The target is a Mov34/MPN/PAD-1 family protein from Clostridium.

Target sequence: MKDVVYVDLKYRIDDINFIINKDVIIKLNEYKQKYYSDPESGGLLLGRTDIHGNTKIIDITVPLEGDIQSRFRFLRKSNKHKDILAEAKKRCLYFKGNWHTHPINIPNPSWVDIMSWRKTLKNCKPGESRYAFFIIIGIAEIRVWSGDINTKEIKEAKLI

Starting minibinder: NDSDEVEEIIDEAMRELKKIKNAEEGKEAFKYLSKLLKSTKNEQVKEFPEEEIELLKEFIEENQ

Co-folded model of the target and the binder:
């Protein structure tokens, strides 16, 4: 895809915006499960949220040595993800959620994804952010869900 | 080799696991996974699906 032009992707959840930086989009597209044998990938979302609740994803972690990857399974097992998060804080980039891939054009979360996201929300500290975000990268589309850290409600964000 | 085959079996089991829709299907999946893991040695797999099994138990309970 040598001639593809990437731009920031914007999503809306109620009265807030969620933005994925184009540089992050480029990285995410490298992990698409375009071919049958491509493994599921995932990682952490790193970014900033302003005083109005608008979040921008500036960086991500990607699969690392020690993670478990297969066509239908990704487990973020490496402790190095935590190290990368700690270094990101020196750049004022904070944990904002996670991402993973699906081998389908328009991805839908499985019940496993939903349960895993609920567990992530339970582990989040309420005072740091109102929302965590979950990105699924399909072959044709990138879809985003928000999770309210206080109520645990999961809601799909709308691309704008 | 035998480890590669077991990893493929587990990976396909995870694919099928994601398709279950109710507690009854969940219980069937749990029985299958339990038998598979009892016959599987630790060194044949990189990581047992403990987290997936715990989520499956929660799913079954919530959907009964």
């Amino acid at each position: 895809m040598k001639d593809v032009v990437y731009v920031d992707l914007k999503y809306r959840i109620d009265d807030i915006n969620f933005i994925i930086n184009k540089d992050v989009i480029i990285k995410l597209n490298e992990y698409k499960q375009k071919y049958y044998s491509d493994p599921e990938s995932g990682g952490l979302l790193l970014g900033r949220t302003d005083i109005h609740g608008n979040t921008k994803i500036i960086d991500i972690t990607v699969p690392l040595e020690g993670d478990i990857q297969s066509r239908f399974r990704f487990l973020r097992k490496s402790n190095k993800h935590k190290d990368i998060l700690a270094e990101a804080k020196k750049r004022c980039l904070y944990f904002k959620g996670n991402w993973h891939t699906h081998p389908i054009n328009i991805p839908n979360p499985s019940w496993v994804d939903i349960m895993s996201w609920r567990k992530t929300l339970k582990n989040c500290k309420p005072g740091e952010s109102r929302y965590a975000f979950f990105i699924i990268i399909g072959i044709a589309e990138i879809r985003v869900w928000s999770g309210d850290i206080n109520t645990k409600e999961i809601k799909e964000a709308k691309l704008i | 080799n035998d480890s590669d085959e077991v990893e493929e079996i587990i990976d396909e089991a995870m694919r099928e696991l994601k398709k279950i829709k109710n507690a009854e299907e969940g219980k069937e999946a749990f029985k299958y996974l339990s038998k598979l893991l009892k016959s599987t040695k630790n060194e044949q797999v990189k990581e047992f699906p403990e987290e997936e099994i715990e989520l499956l138990k929660e799913f079954i309970e919530e959907n009964q």

Every structure and binding effect here is computed, not measured.

The first candidate changes the binder's glutamate 7 to methionine, lysine 18 to leucine, glutamate 52 to aspartate and phenylalanine 59 to tryptophan. Glu7 has no steady partner, Lys18 meets target Glu40, Phe72 and Ser110, Glu52 pairs with target Arg73, and Phe59 touches target Trp111. Predicted affinity rises, making this the current lead. Met7 reaches target Ser70, Leu18 makes little contact, Asp52 keeps the salt bridge, and Trp59 adds target Met115. Broader nonpolar contact may explain the gain.

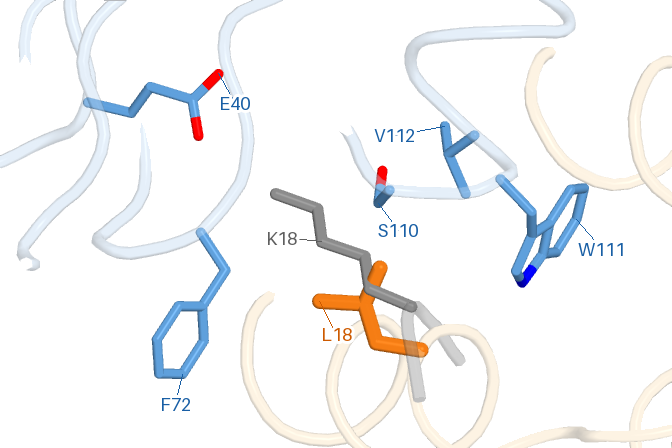
Lysine 18 to leucine (old side chain gray, new orange), with target residues including Glu40 and Phe72 in blue. Dashes in these pictures mark polar contacts in a single prediction; a bond that most other predictions lack is treated as absent in the text.

Next come isoleucine 20 to glutamine, leucine 55 to tyrosine and leucine 56 to methionine. Ile20 and Leu56 rest against target Trp111, and Leu55 against target Met115 and Ser116. Predicted affinity falls sharply. No reliable complex emerges, perhaps because these surfaces favor branched, nonpolar partners.

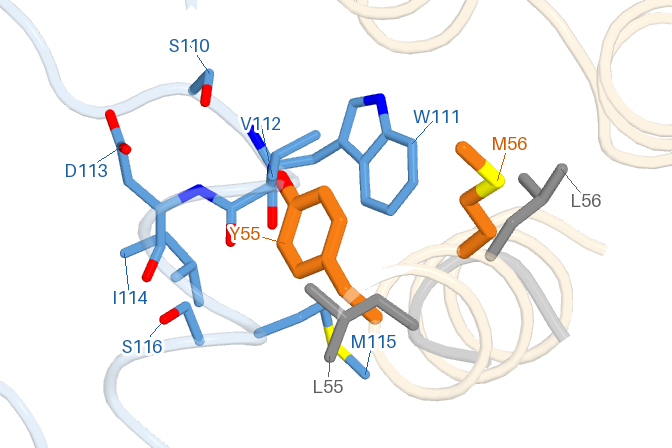
Leucine 55 to tyrosine and leucine 56 to methionine, overlaid on the earlier pose near target Trp111 and Met115.

Leucine 17 to valine and leucine 56 to alanine alter partners of target Trp111, while phenylalanine 48 to leucine and glutamate 51 to alanine alter contacts with target Arg73, Leu75 and Lys77. This candidate is expected to be a much weaker binder. Its placement is uncertain, and the smaller side chains may leave gaps.

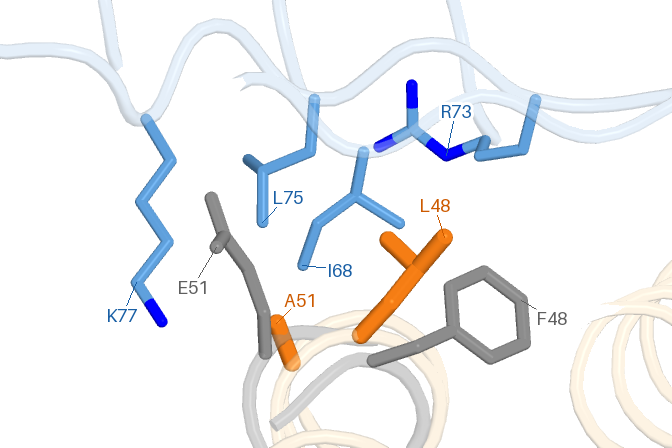
Phenylalanine 48 to leucine and glutamate 51 to alanine, near target Leu75 and Lys77.

Methionine 7 to glutamine changes a contact with target Ser70. It is predicted to be tolerated, with no clear gain, so the current lead stays. Gln7 touches the same serine, suggesting that this contact does not require a hydrophobic side chain.

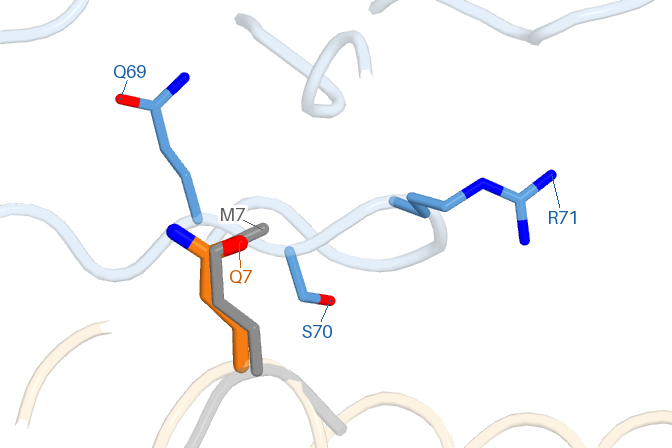
Methionine 7 to glutamine, beside target Ser70.

Leucine 56 to arginine replaces a neighbor of target Trp111. On its own, it is predicted to be severely damaging. The binder finds no convincing position, probably because a long, charged side chain fits poorly where leucine met the indole ring.

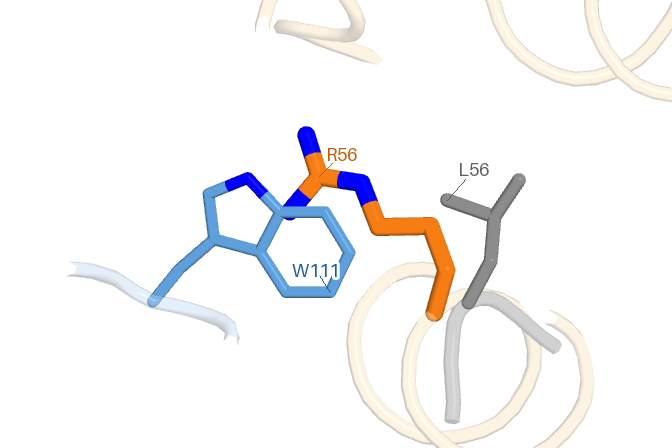
Leucine 56 to arginine, beside target Trp111.

Another candidate combines methionine 7 to isoleucine, leucine 17 to isoleucine, leucine 18 to phenylalanine and leucine 55 to phenylalanine. The originals touch target Ser70, Trp111, Met115 and Ser116, with Leu18 hardly involved. The result is far inferior by the score. Phe18 gains contacts and Phe55 reaches target Lys119, but binder Trp59 loses target Met115. The added rings may disturb neighboring packing.

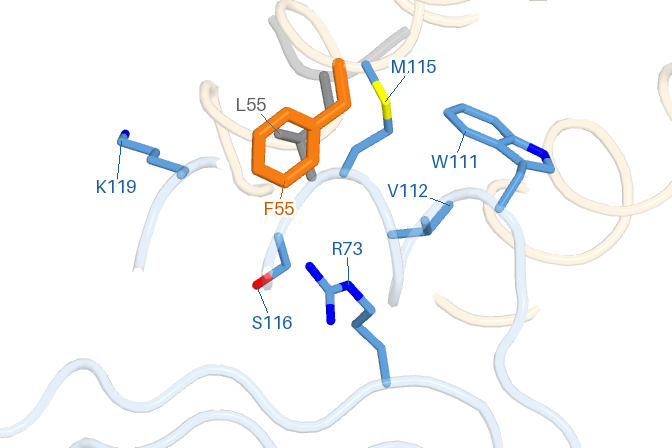
Leucine 55 to phenylalanine, near target Met115, Ser116 and Lys119.

Aspartate 11 to glutamine comes with isoleucine 20 to valine and glutamate 51 to phenylalanine. Asp11 hydrogen-bonds to target Ser70 and the backbone of Arg71 and Phe72; the others meet target Trp111 and Lys77. Predicted affinity falls steeply, with no dependable pose. Losing a carboxylate suited to gripping that loop may contribute.

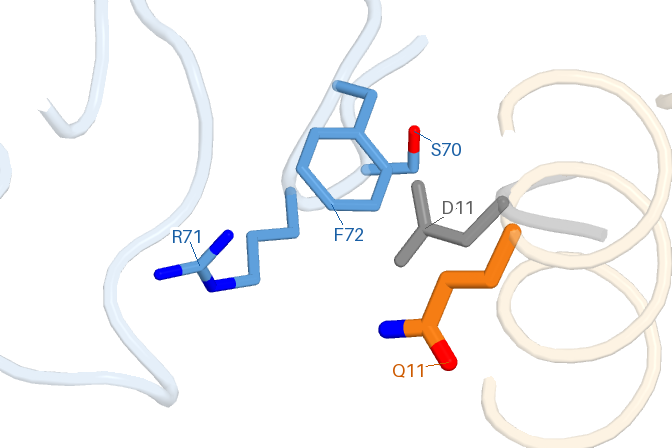
Aspartate 11 to glutamine, overlaid on the earlier pose beside target Ser70, Arg71 and Phe72.

Glutamate 58 to tryptophan replaces a residue that only grazes target Met115. The change is predicted to be advantageous and joins the current lead. Trp58 lies against target Met115, Arg118 and Lys119. Its broad ring probably covers both the methionine and the hydrocarbon stems of the two basic residues.

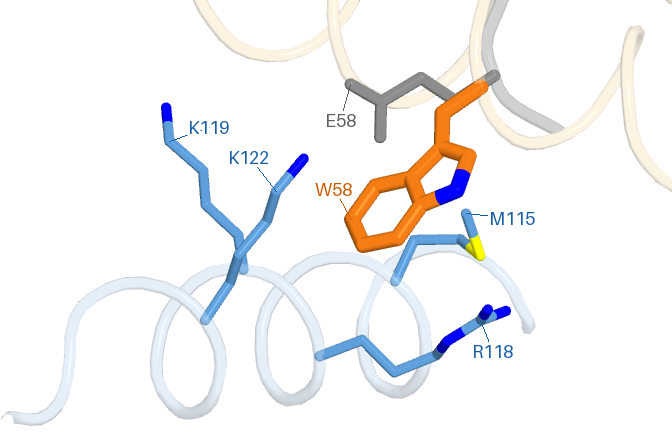
Glutamate 58 to tryptophan, near target Met115, Arg118 and Lys119.

Methionine 7 to glutamine and isoleucine 10 to serine, both at target Ser70, accompany phenylalanine 48 to tryptophan and leucine 55 to phenylalanine, whose partners include target Leu75 and Met115. A far weaker binder is expected, and its pose is unresolved. Gln7 was tolerated alone, so suspicion falls on the other changes.

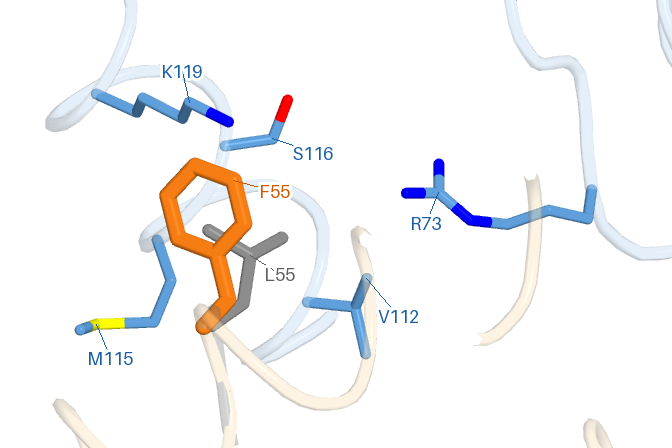
Leucine 55 to phenylalanine, overlaid on the earlier pose near target Met115 and Ser116.

The next changes are leucine 18 to methionine, glutamate 51 to glycine and glutamate 62 to arginine. Leu18 and Glu51 only brush the target in the current lead, while Glu62 pairs with target Arg118. Predicted affinity plunges, leaving no trustworthy complex. Glycine may loosen the helix, and Arg62 could repel the target's arginine.

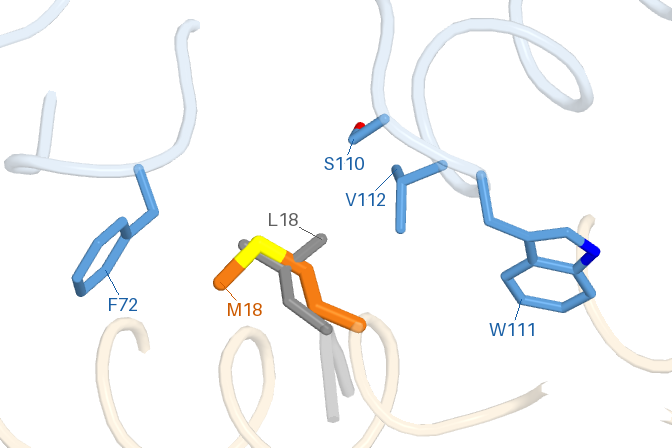
Leucine 18 to methionine, near target Ser110, Trp111 and Val112.

Glutamine 44 to phenylalanine and glutamate 47 to leucine alter faint contacts around target Ile68, while phenylalanine 48 to valine replaces a ring against target Arg73 and Leu75. By the score, this candidate is greatly inferior. Phe44 and Val48 both touch target Ile68, but Val48 misses target Arg73 and may not fill the ring's space.

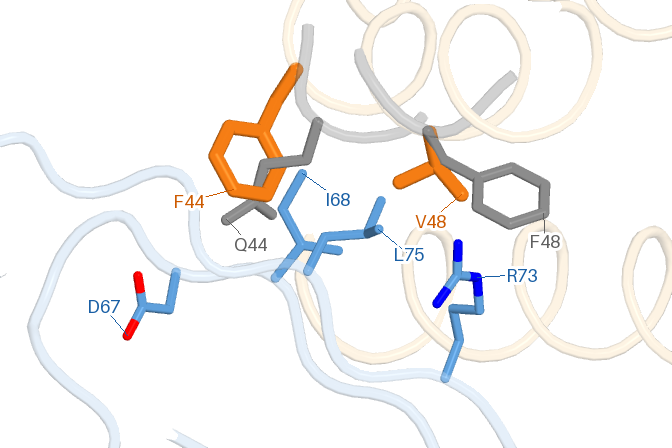
Phenylalanine 48 to valine and glutamine 44 to phenylalanine, near target Ile68 and Leu75.

Glutamate 8 to glutamine, aspartate 11 to glutamate, leucine 18 to glutamine and isoleucine 20 to asparagine arrive together. Asp11 holds the target's Ser70 loop and Ile20 meets target Trp111; the others make little contact. The set is predicted to be highly damaging, with no clear docking position. Glutamate may be too long for the loop's hydrogen bonds, and asparagine too polar for the tryptophan.

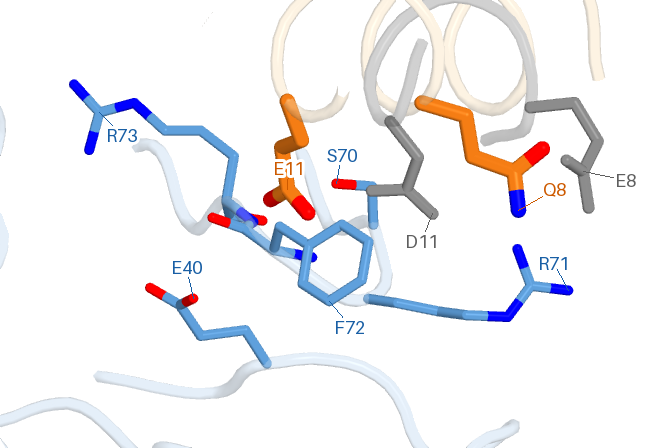
Aspartate 11 to glutamate and glutamate 8 to glutamine, overlaid on the earlier pose near target Ser70 and Arg71.

Arginine 15 to tyrosine, phenylalanine 48 to aspartate and tryptophan 58 to leucine change partners of target Phe72, Leu75 and Met115, respectively. Predicted affinity falls a long way. Tyr15 keeps its partner and Asp48 pairs with target Lys77, but Leu58 misses target Arg118 and Lys119. New salt bridges may not repay the lost packing.

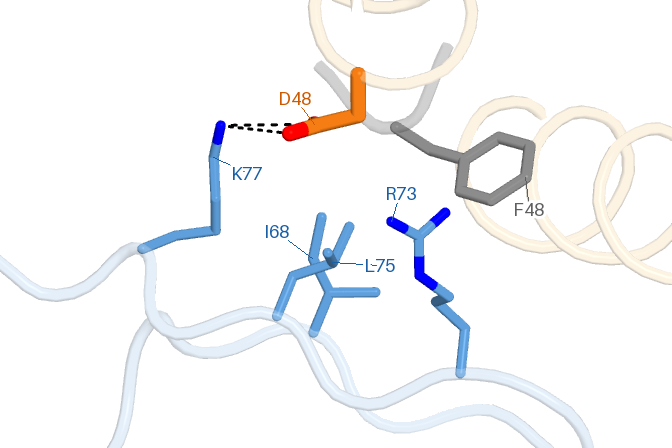
Phenylalanine 48 to aspartate, near target Leu75 and Lys77.

Glutamate 8 to isoleucine joins methionine 14 to aspartate and leucine 55 to phenylalanine. Glu8 lacks a steady partner, Met14 lies against target Phe72 and Arg73, and Leu55 meets the target's Met115 helix. Much weaker binding is expected, and the pose is uncertain. Burying a charge at position 14 or crowding position 55 could be responsible.

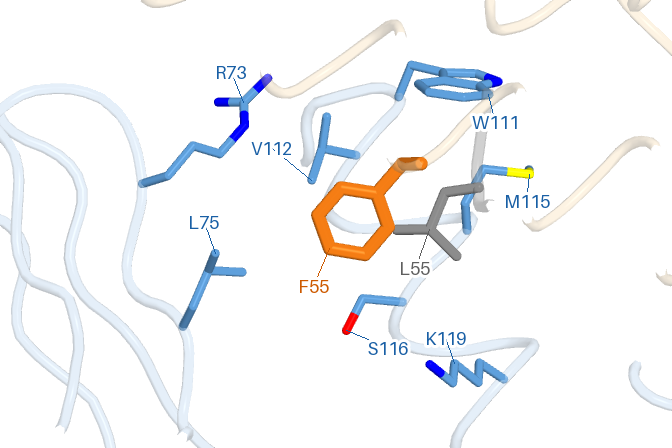
Leucine 55 to phenylalanine, with target Met115, Ser116 and Lys119.

Methionine 7 to valine, leucine 17 to alanine, glutamate 47 to leucine and phenylalanine 48 to lysine follow. Glu47 is peripheral, while the others touch target Ser70, Trp111, Arg73 and Leu75. The combination is far inferior by the score and cannot be placed reliably. Ala17 and Lys48 plausibly strip nonpolar cover from separate patches.

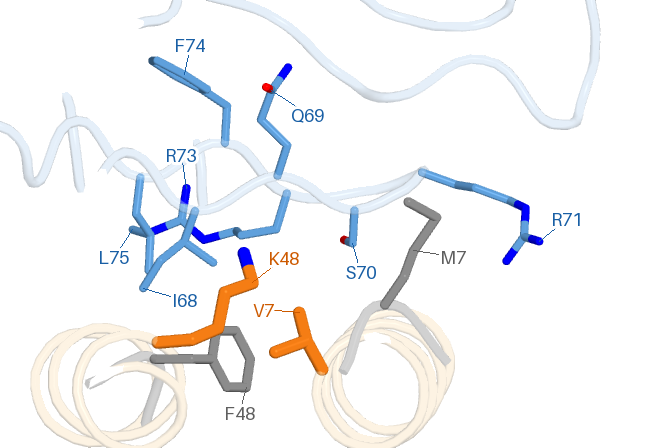
Phenylalanine 48 to lysine and methionine 7 to valine, overlaid on the earlier pose near target Ser70 and Leu75.

Tryptophan 58 to glutamine, tryptophan 59 to phenylalanine and glutamate 62 to leucine rework contacts with target Trp111, Met115, Arg118 and Lys119. Predicted affinity falls heavily. Phe59 keeps its partners and Leu62 touches target Met115, but Gln58 hardly engages. Reduced packing and the lost salt bridge to target Arg118 may both matter.

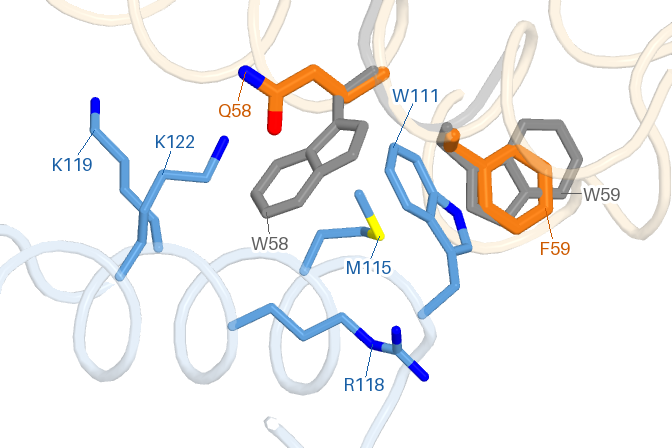
Tryptophan 58 to glutamine and tryptophan 59 to phenylalanine, near target Trp111 and Met115.

Glutamine 44 to lysine changes a residue skimming target Asp67 and Ile68. Predicted affinity is about level, and the current lead stands. Lys44 only grazes that isoleucine and forms no salt bridge with the aspartate, which may explain the indifference.

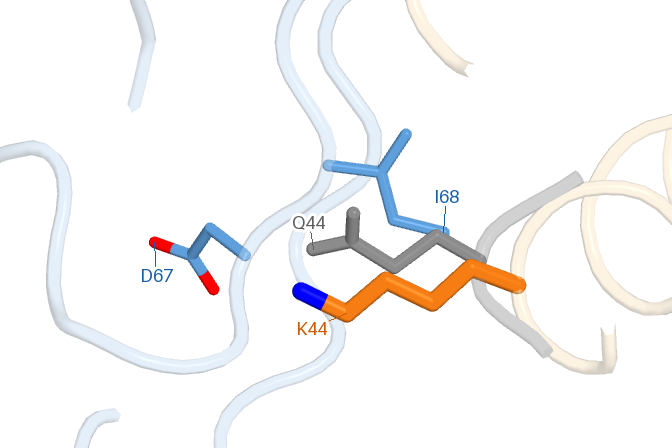
Glutamine 44 to lysine, near target Asp67 and Ile68.

Glutamate 51 to aspartate, aspartate 52 to histidine and tryptophan 58 to aspartate come next. Glu51 makes glancing contacts, Asp52 pairs with target Arg73, and Trp58 covers target Met115, Arg118 and Lys119. This candidate is superior by the score and becomes the current lead. Asp51 forms a salt bridge with target Lys77, His52 hydrogen-bonds to target Arg73, and contacts appear elsewhere with target Ile68 and Val112. Asp58 gives up the ring's packing, so these gains may outweigh that loss, though no single change can be credited.

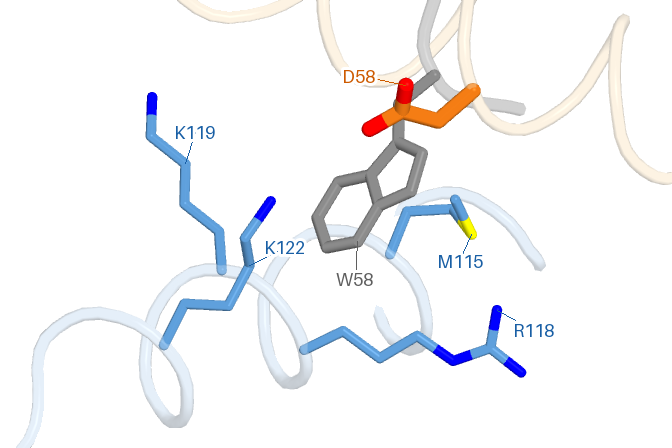
Tryptophan 58 to aspartate, near target Met115, Arg118 and Lys119.

Glutamate 28 to valine, glutamine 44 to lysine and histidine 52 to aspartate are tried together. Glu28 has no steady partner, Gln44 now touches target Ile68, and His52 bonds to target Arg73. The changes are predicted to be strongly damaging. Asp52 restores its salt bridge, but packing against target Ile68, Lys77 and Val112 recedes. Neighboring aspartates at binder positions 51 and 52 might be unfavorable, although the other changes could also contribute.

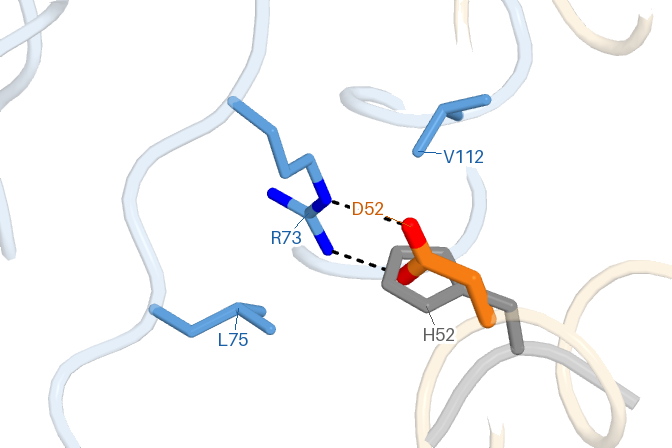
Histidine 52 to aspartate, near target Arg73.

The best design overall, far superior to the start by the score, carries Met7, Leu18, Asp51, His52, Asp58 and Trp59: NDSDEVMEIIDEAMRELLKIKNAEEGKEAFKYLSKLLKSTKNEQVKEFPEDHIELLKDWIEENQ

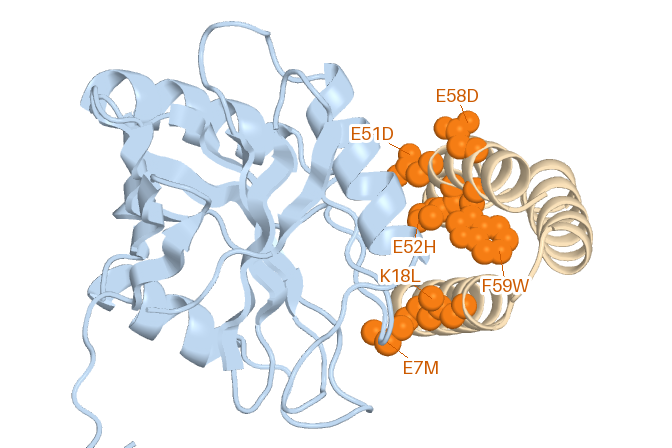
The final complex, with the target pale blue, the binder pale orange and changed side chains as orange spheres.

The predictions favor nonpolar cover for target Trp111, supplied by binder Leu17, Ile20, Leu56 and Trp59. Arginine at position 56 is the clearest thing to avoid. Other preferences are less certain because they come from combined changes. Along the target's Ser70 to Leu75 stretch, they point to a short hydrogen-bonding acid at binder position 11, nonpolar Met14 and phenylalanine at 48. Against target Met115, they point to leucine at 55, where every aromatic candidate fares poorly.

Around these contacts, the favored design meets target Lys77 and Arg118 with the acids Asp51 and Glu62, and target Arg73 with His52. Binder positions 7 and 44 allow some variation, and 58 can be tryptophan or, alongside Asp51 and His52, aspartate. Extra contacts at the rim are a poor trade when they come with shrinking, crowding or charging the central nonpolar residues.